# Side-chain swaps in a minibinder against DinB

The target was the damage-inducible protein DinB from Bacillaceae.

Target sequence: MDHKLGYHLWATDKLLDHLDSLEDSVFHAEIQSVFPSIERTLYHQYEVDALWFSRLRKQERPLEVDRFSTASECKKYFQKLHREIAEWEYEGGDILYQTSDGEAFENATEEILYHIVNHGTYHRGNISAMLWQLGEKGVSTDYIYYVREKEERENES

Starting binder sequence: SEKLRKKQATIDFLDEAIRRVSASKSPYAPGLVRKLRVARRYASRTTDLKGMAYALRGIKNELIKDGFYGLIPLIENVIEELK

All structures and effects on binding described here are computational predictions, not measurements.

Variant 1. G31R+K35L+R57N+L63I was predicted to strengthen binding and became the parent sequence. In binder helix 2, L35 gave up the lysine's hydrogen bond to the backbone of target G102 and packed against target E103 and A104, while R31 grazed G102. In helix 3, N57 lost the arginine's hydrogen bond to the backbone of target K58, and position 63 stayed out of contact. Leucine may have suited the target's strand surface better than lysine, but no swap was tested alone.

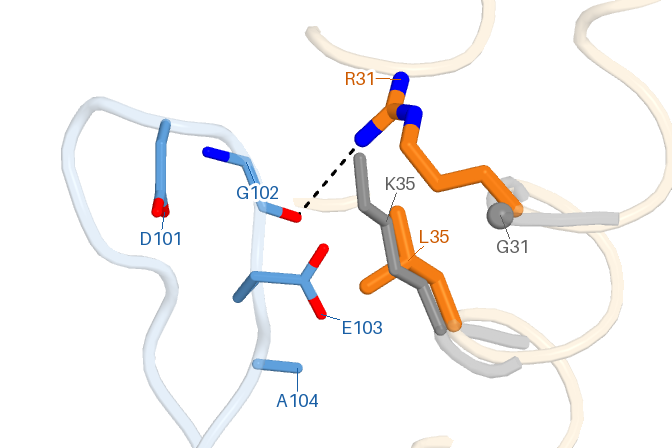
K35L and G31R near target G102, E103 and A104, with old side chains in gray, new ones in orange and target residues in blue. Dashes in these pictures mark polar contacts in a single prediction; a bond that most other predictions lack is treated as absent in the text.

Variant 2. G51W+A55Y+G58H+I59N was predicted to weaken binding greatly. In the parent sequence, these helix 3 positions lay close to target K58, L96 and Q98; the variant could not be docked with confidence. Three large rings replacing glycine and alanine may have crowded the binding face.

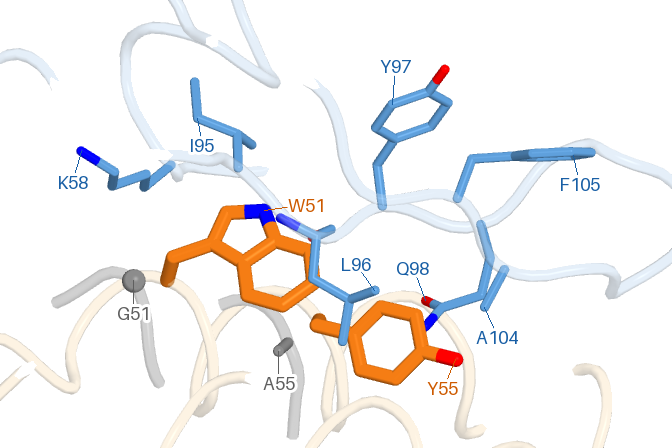
G51W and A55Y laid onto the parent pose, near target K58, L96 and Q98.

Variant 3. Y42F+A55D+E62M was predicted to strengthen binding, and all three swaps were carried forward. The binder shifted on the target. Y42 had hydrogen-bonded to the backbone of target D94 and lain against L96 and E106, whereas F42 packed on target K58. Binder D55 also packed on that lysine and formed a salt bridge with it, as binder D48 lost its own. M62 settled against target E103 and A104, and binder R31 paired with E103. Lysine offers a nonpolar stem and a charged tip, so a neighboring ring and carboxylate plausibly suited it well.

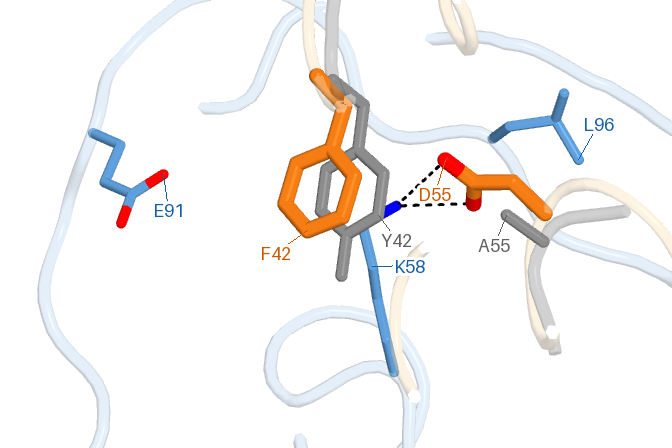
Y42F and A55D near target K58, E91 and L96, with the old binder laid onto the new pose.

Variant 4. G58I was predicted to strengthen binding and joined the parent sequence. The helix 3 glycine had only brushed target L96, Q98 and A104, but isoleucine packed against the strand residues L96, Y97 and Q98. Binder D55 also reached L96 and binder R41 paired with target D94, although binder L35 and V38 lost some packing. The nonpolar side chain probably filled space that glycine had left empty.

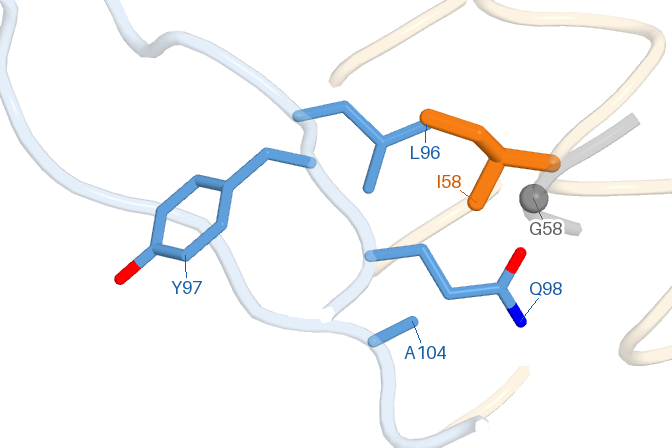
G58I beside target L96, Y97, Q98 and A104.

Variant 5. For F42L+D55A+P73D, the prediction was much weaker binding. Binder L42 still packed on target K58, and position 73 in helix 4 remained out of contact. A55, however, lost both the salt bridge and the packing with K58 and only skimmed target L96. Removal of the aspartate was the likeliest cause, though the other swaps may have contributed.

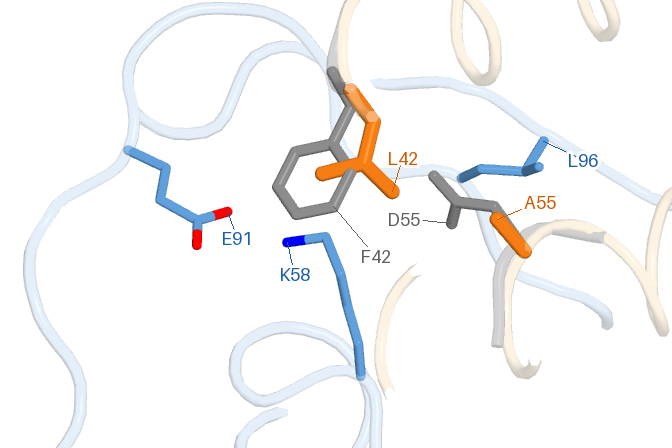
D55A and F42L near target K58, E91 and L96.

Variant 6. G51A was predicted to leave binding essentially unchanged and was not retained. The added methyl group in helix 3 turned a glancing contact with target K58 into packing. There was apparently room for a small side chain here, but little to gain from it.

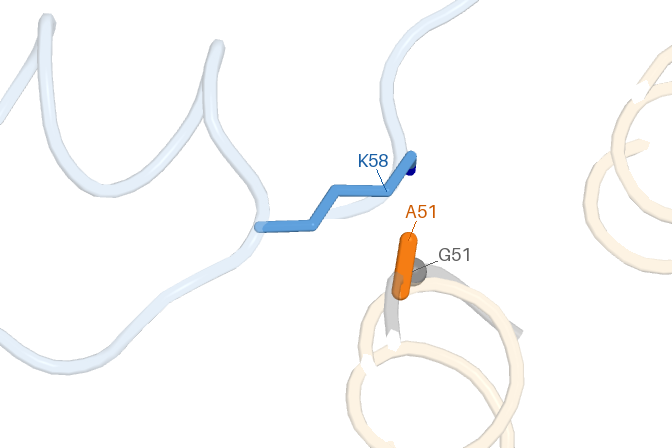
G51A beside target K58.

Variant 7. Y54D was predicted to weaken binding sharply. The helix 3 tyrosine had packed against K58 and Q59 in a target loop, whereas aspartate scarcely reached K58. Binder D55 also lost its packing on that lysine. A second negative charge near K58 was evidently no substitute for the broad surface of a ring.

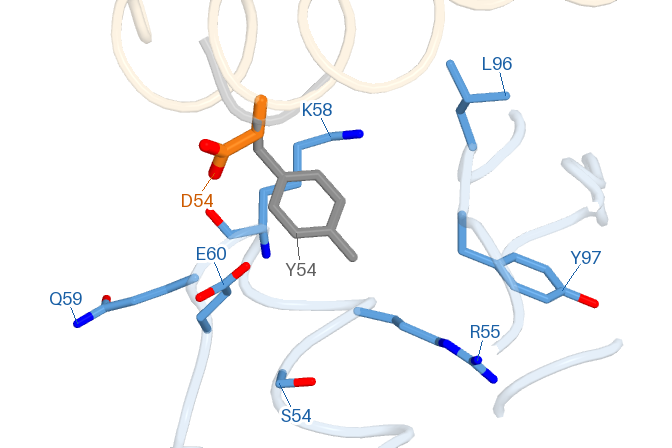
Y54D near target K58, Q59 and E60.

Variant 8. R45T had little predicted effect on binding, and the parent sequence stood. The helix 2 arginine had brushed target E91 through D94, while threonine brushed only E91. Binder V38 regained packing on target L96, and the salt bridge between binder R41 and target D94 disappeared. Either these changes offset each other or this edge of the interface mattered little.

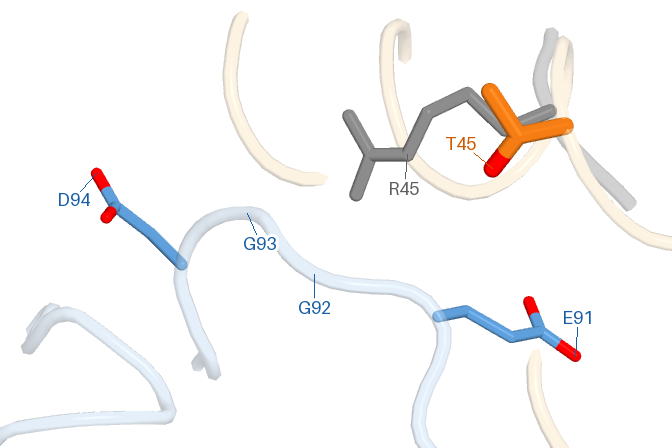
R45T near target E91, G92, G93 and D94.

Variant 9. L49A, in helix 3, was predicted to be about neutral for binding and was set aside. Neither leucine nor alanine made a lasting contact with the target, which probably explains why shortening the side chain made so little difference.

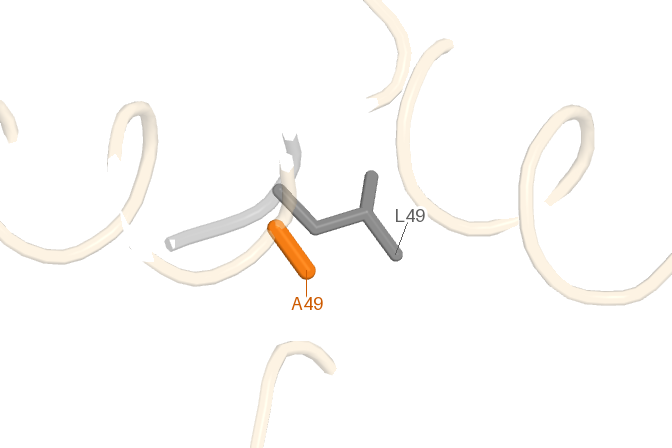
L49A, with no target residue close enough to be drawn.

Variant 10. R45Q+G51S+Y54I was predicted to weaken binding substantially. Binder Q45 grazed target E91 and S51 packed on target K58, much as threonine and alanine had done without penalty. The bridge from binder R41 to target D94 was lost, as in variant 8. Binder I54, however, only brushed target K58 and E60 where tyrosine had packed against the loop, making this swap the most plausible cause.

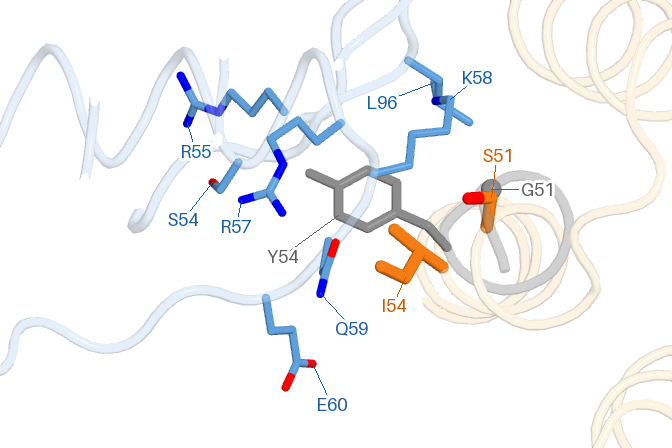
Y54I and G51S near target K58, Q59 and E60.

Variant 11. With I58Q, binding was predicted to weaken. The binder's glutamine kept the packing on target L96 and Y97, and at Q98 it exchanged packing for a backbone hydrogen bond. Binder V38 and M62 gained packing as well. The decline despite these contacts suggested that the site preferred a nonpolar side chain, perhaps because one hydrogen bond did not repay the cost of taking an amide out of water.

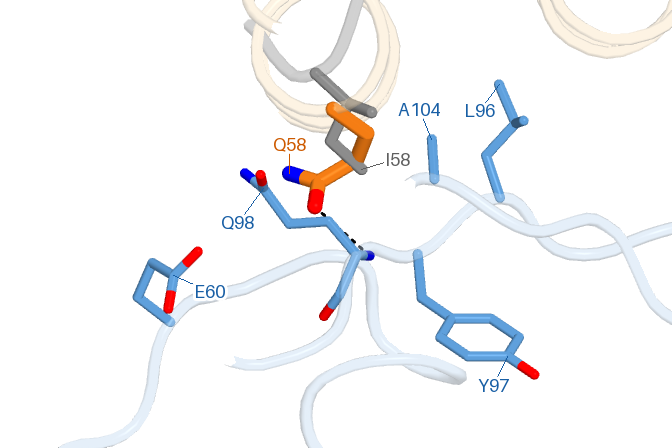
I58Q beside target L96, Y97 and Q98.

Variant 12. G51I+D55L was predicted to weaken binding markedly. Binder I51 packed on target K58, but L55 lost the salt bridge and made only slight contact with K58 and L96. Binder I59 came away from L96 and R41 from target D94, and new packing by binder L35 and F42 did not compensate. As in variant 5, the result pointed to a need for aspartate at position 55, although crowding by I51 could not be excluded.

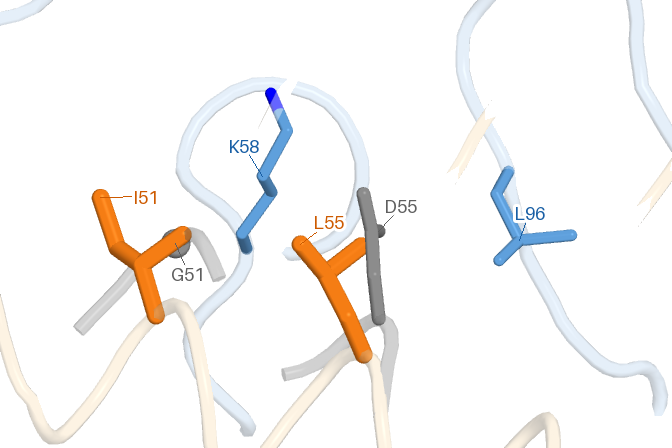
D55L and G51I near target K58 and L96.

Variant 13. Much weaker binding was predicted for R31Q+F42L+G51Y+D55L. No reliable binding arrangement emerged, so the new contacts were unknown. The swaps removed the charges that had paired binder R31 with target E103 and binder D55 with target K58. They also took away the F42 ring and introduced a bulky tyrosine close to K58, and any of these changes could have contributed.

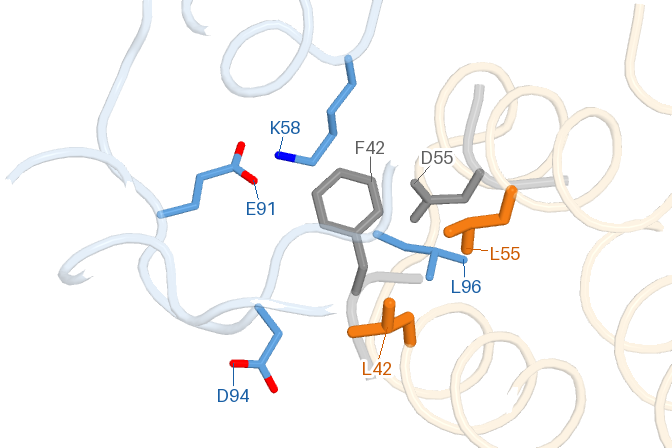
D55L and F42L near target K58, E91, D94 and L96.

Variant 14. V38K+R41Q+I58W+K65R was predicted to weaken binding severely, and its position on the target was uncertain. In the parent sequence, binder V38 packed on target D94 and E106, while R41 and K65 formed salt bridges with target D94 and E103, respectively. Tryptophan may have been too large for the space that binder I58 occupied against target L96, Y97 and Q98, but its effect was not isolated.

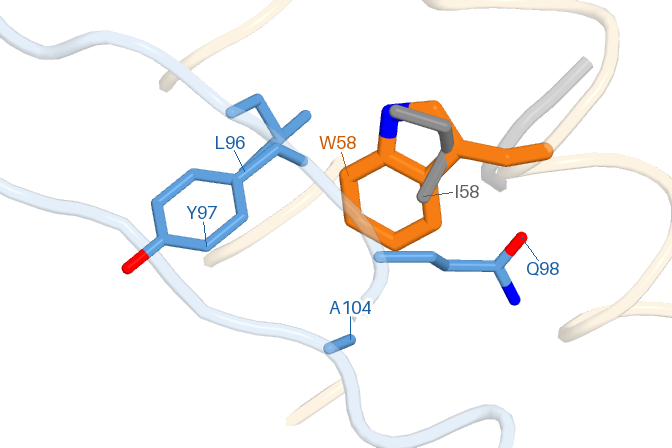
I58W beside target L96, Y97, Q98 and A104.

Variant 15. R41M+Y54M+D55T+I59E was predicted to weaken binding heavily. The model found no convincing placement for it. The binder had lost both Y54 and D55, which held target K58, along with the arginine that paired with target D94. Glutamate also replaced I59, which had packed on target L96, and a charge would probably fit poorly against that nonpolar side chain.

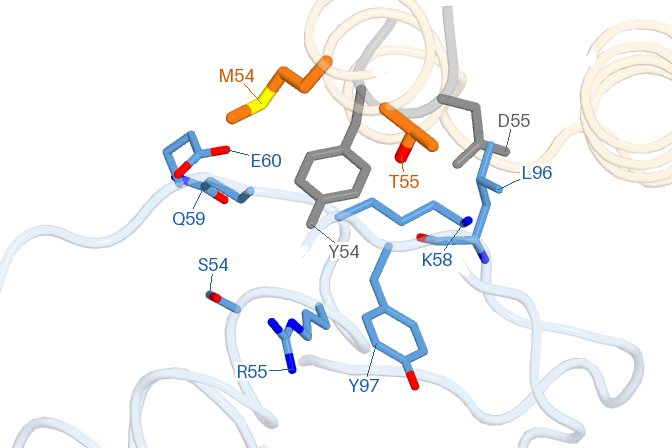
Y54M and D55T laid onto the parent pose, near target K58, Q59 and L96.

Variant 16. Y54L was predicted to weaken binding by a wide margin. Leucine still packed on target K58 but no longer on Q59, and binder D55 again lost its packing on K58. Taken with variant 7, this suggested that nonpolar character alone was insufficient. The reach and flat shape of tyrosine seemed necessary to span the loop and support the neighboring aspartate.

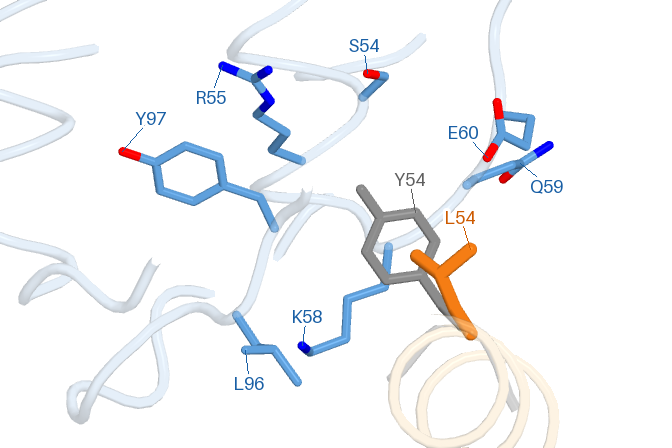
Y54L near target K58, Q59 and E60.

Variant 17. The prediction for R31Y+Y54Q+N61D was far weaker binding. Binder Y31 preserved a hydrogen bond to the backbone of target A104, and D61 preserved one to target Q98. Target E103 lost its salt bridges with binder positions 31 and 65, and K65 instead hydrogen-bonded to the backbone of target G102. Binder Q54 packed on target K58 but not Q59, and D55 lost its packing on K58. This repeated the pattern of variant 16, so losing the tyrosine may have been enough to explain the result.

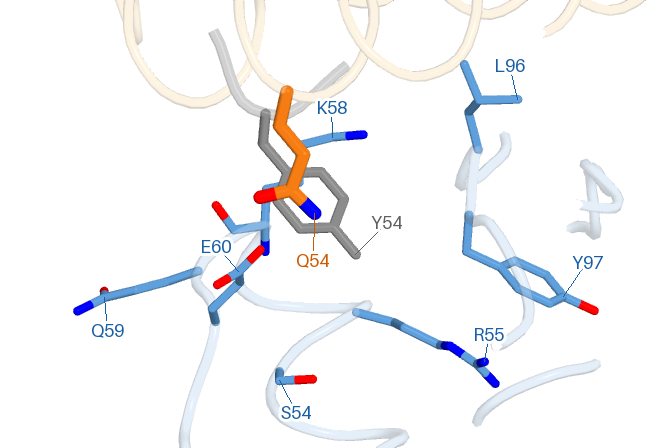
Y54Q near target K58, Q59 and E60.

Variant 18. D55R+I58V+I59M+N61Q was predicted to weaken binding strongly, and no dependable complex was obtained. Arginine put a positive charge where the binder had paired with target K58, which would be expected to repel it. The other swaps altered helix 3 side chains that had packed on the target's L96 to Q98 stretch or hydrogen-bonded to Q98, and their separate effects were unknown.

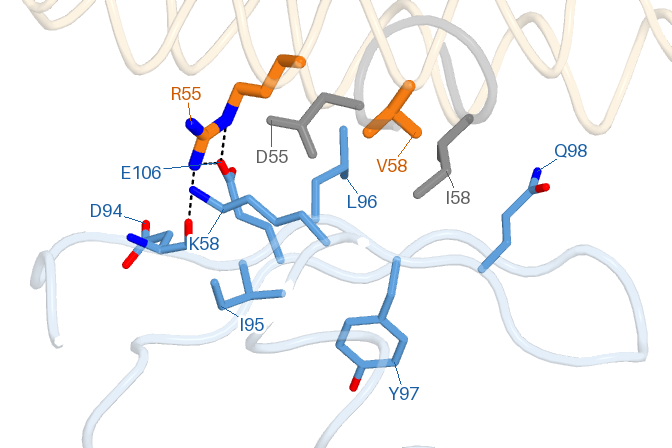
D55R and I58V near target K58, L96, Y97 and Q98.

Variant 19. D48N+D66Y was predicted to strengthen binding, and both swaps were kept. Binder position 48, in a loop, made no steady contact before or after. Y66 in helix 3 just reached target E103, and binder T46 gained a hydrogen bond to target E91. Removing two negative charges may have eased the approach to an acidic surface, but these modest contact changes did not clearly explain the gain.

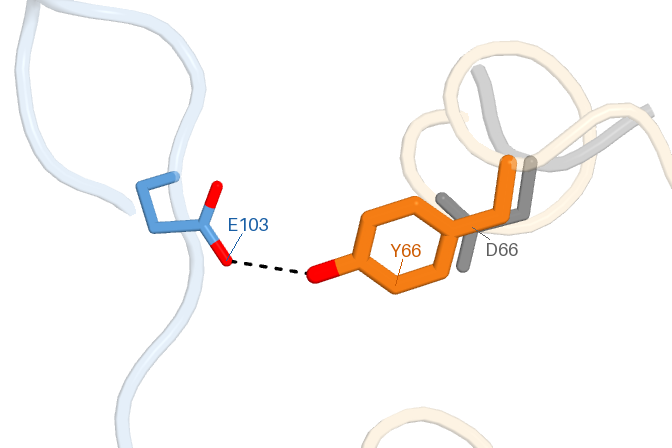
D66Y near target E103.

Variant 19 was the best design overall, combining its own swaps with those of variants 1, 3 and 4. It had a confidently modelled interface and was predicted to bind far more strongly than the starting binder.

Final binder sequence: SEKLRKKQATIDFLDEAIRRVSASKSPYAPRLVRLLRVARRFASRTTNLKGMAYDLNIIKNMIIKYGFYGLIPLIENVIEELK

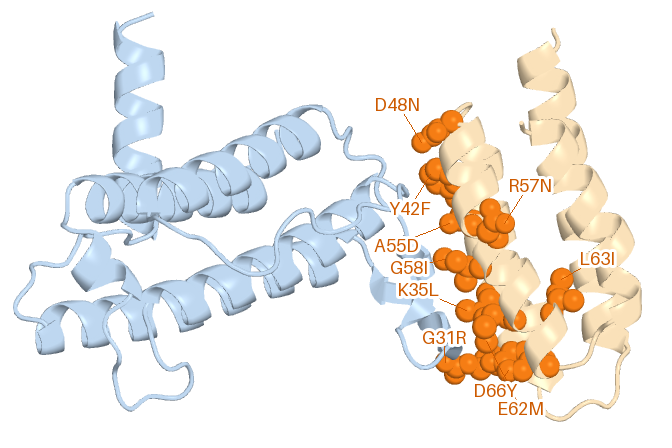
The final complex, with the target in pale blue, the binder in pale orange and side chains that differ from the start as orange spheres.

The predictions favored a binder that held two neighboring features of DinB. The first was the loop bearing target K58 and Q59, met by a tyrosine at binder position 54, an aspartate at 55 and a phenylalanine at 42. Evidence was strongest for the tyrosine, since two single replacements each caused a large predicted loss. Every variant that replaced the aspartate also fared badly, though all carried other swaps. The second feature was the strand surface around target L96 and A104. Here isoleucine at binder position 58 outperformed both glycine and glutamine, with nonpolar L35, I59 and M62 packing nearby.

Around this core, the favored design placed binder R41 and K65 against target D94 and E103, packed V38 on D94 and E106, and made hydrogen bonds from R31, T46 and N61 to the target's A104 backbone, E91 and Q98, respectively. The individual value of these contacts was not established. Binder positions 45, 49 and 51 each tolerated a small side chain. The predictions argued against replacing the binder's Y54 or making position 58 polar and, less conclusively, against removing or reversing the charge at 55 or crowding positions 51, 55 and 58 with large rings.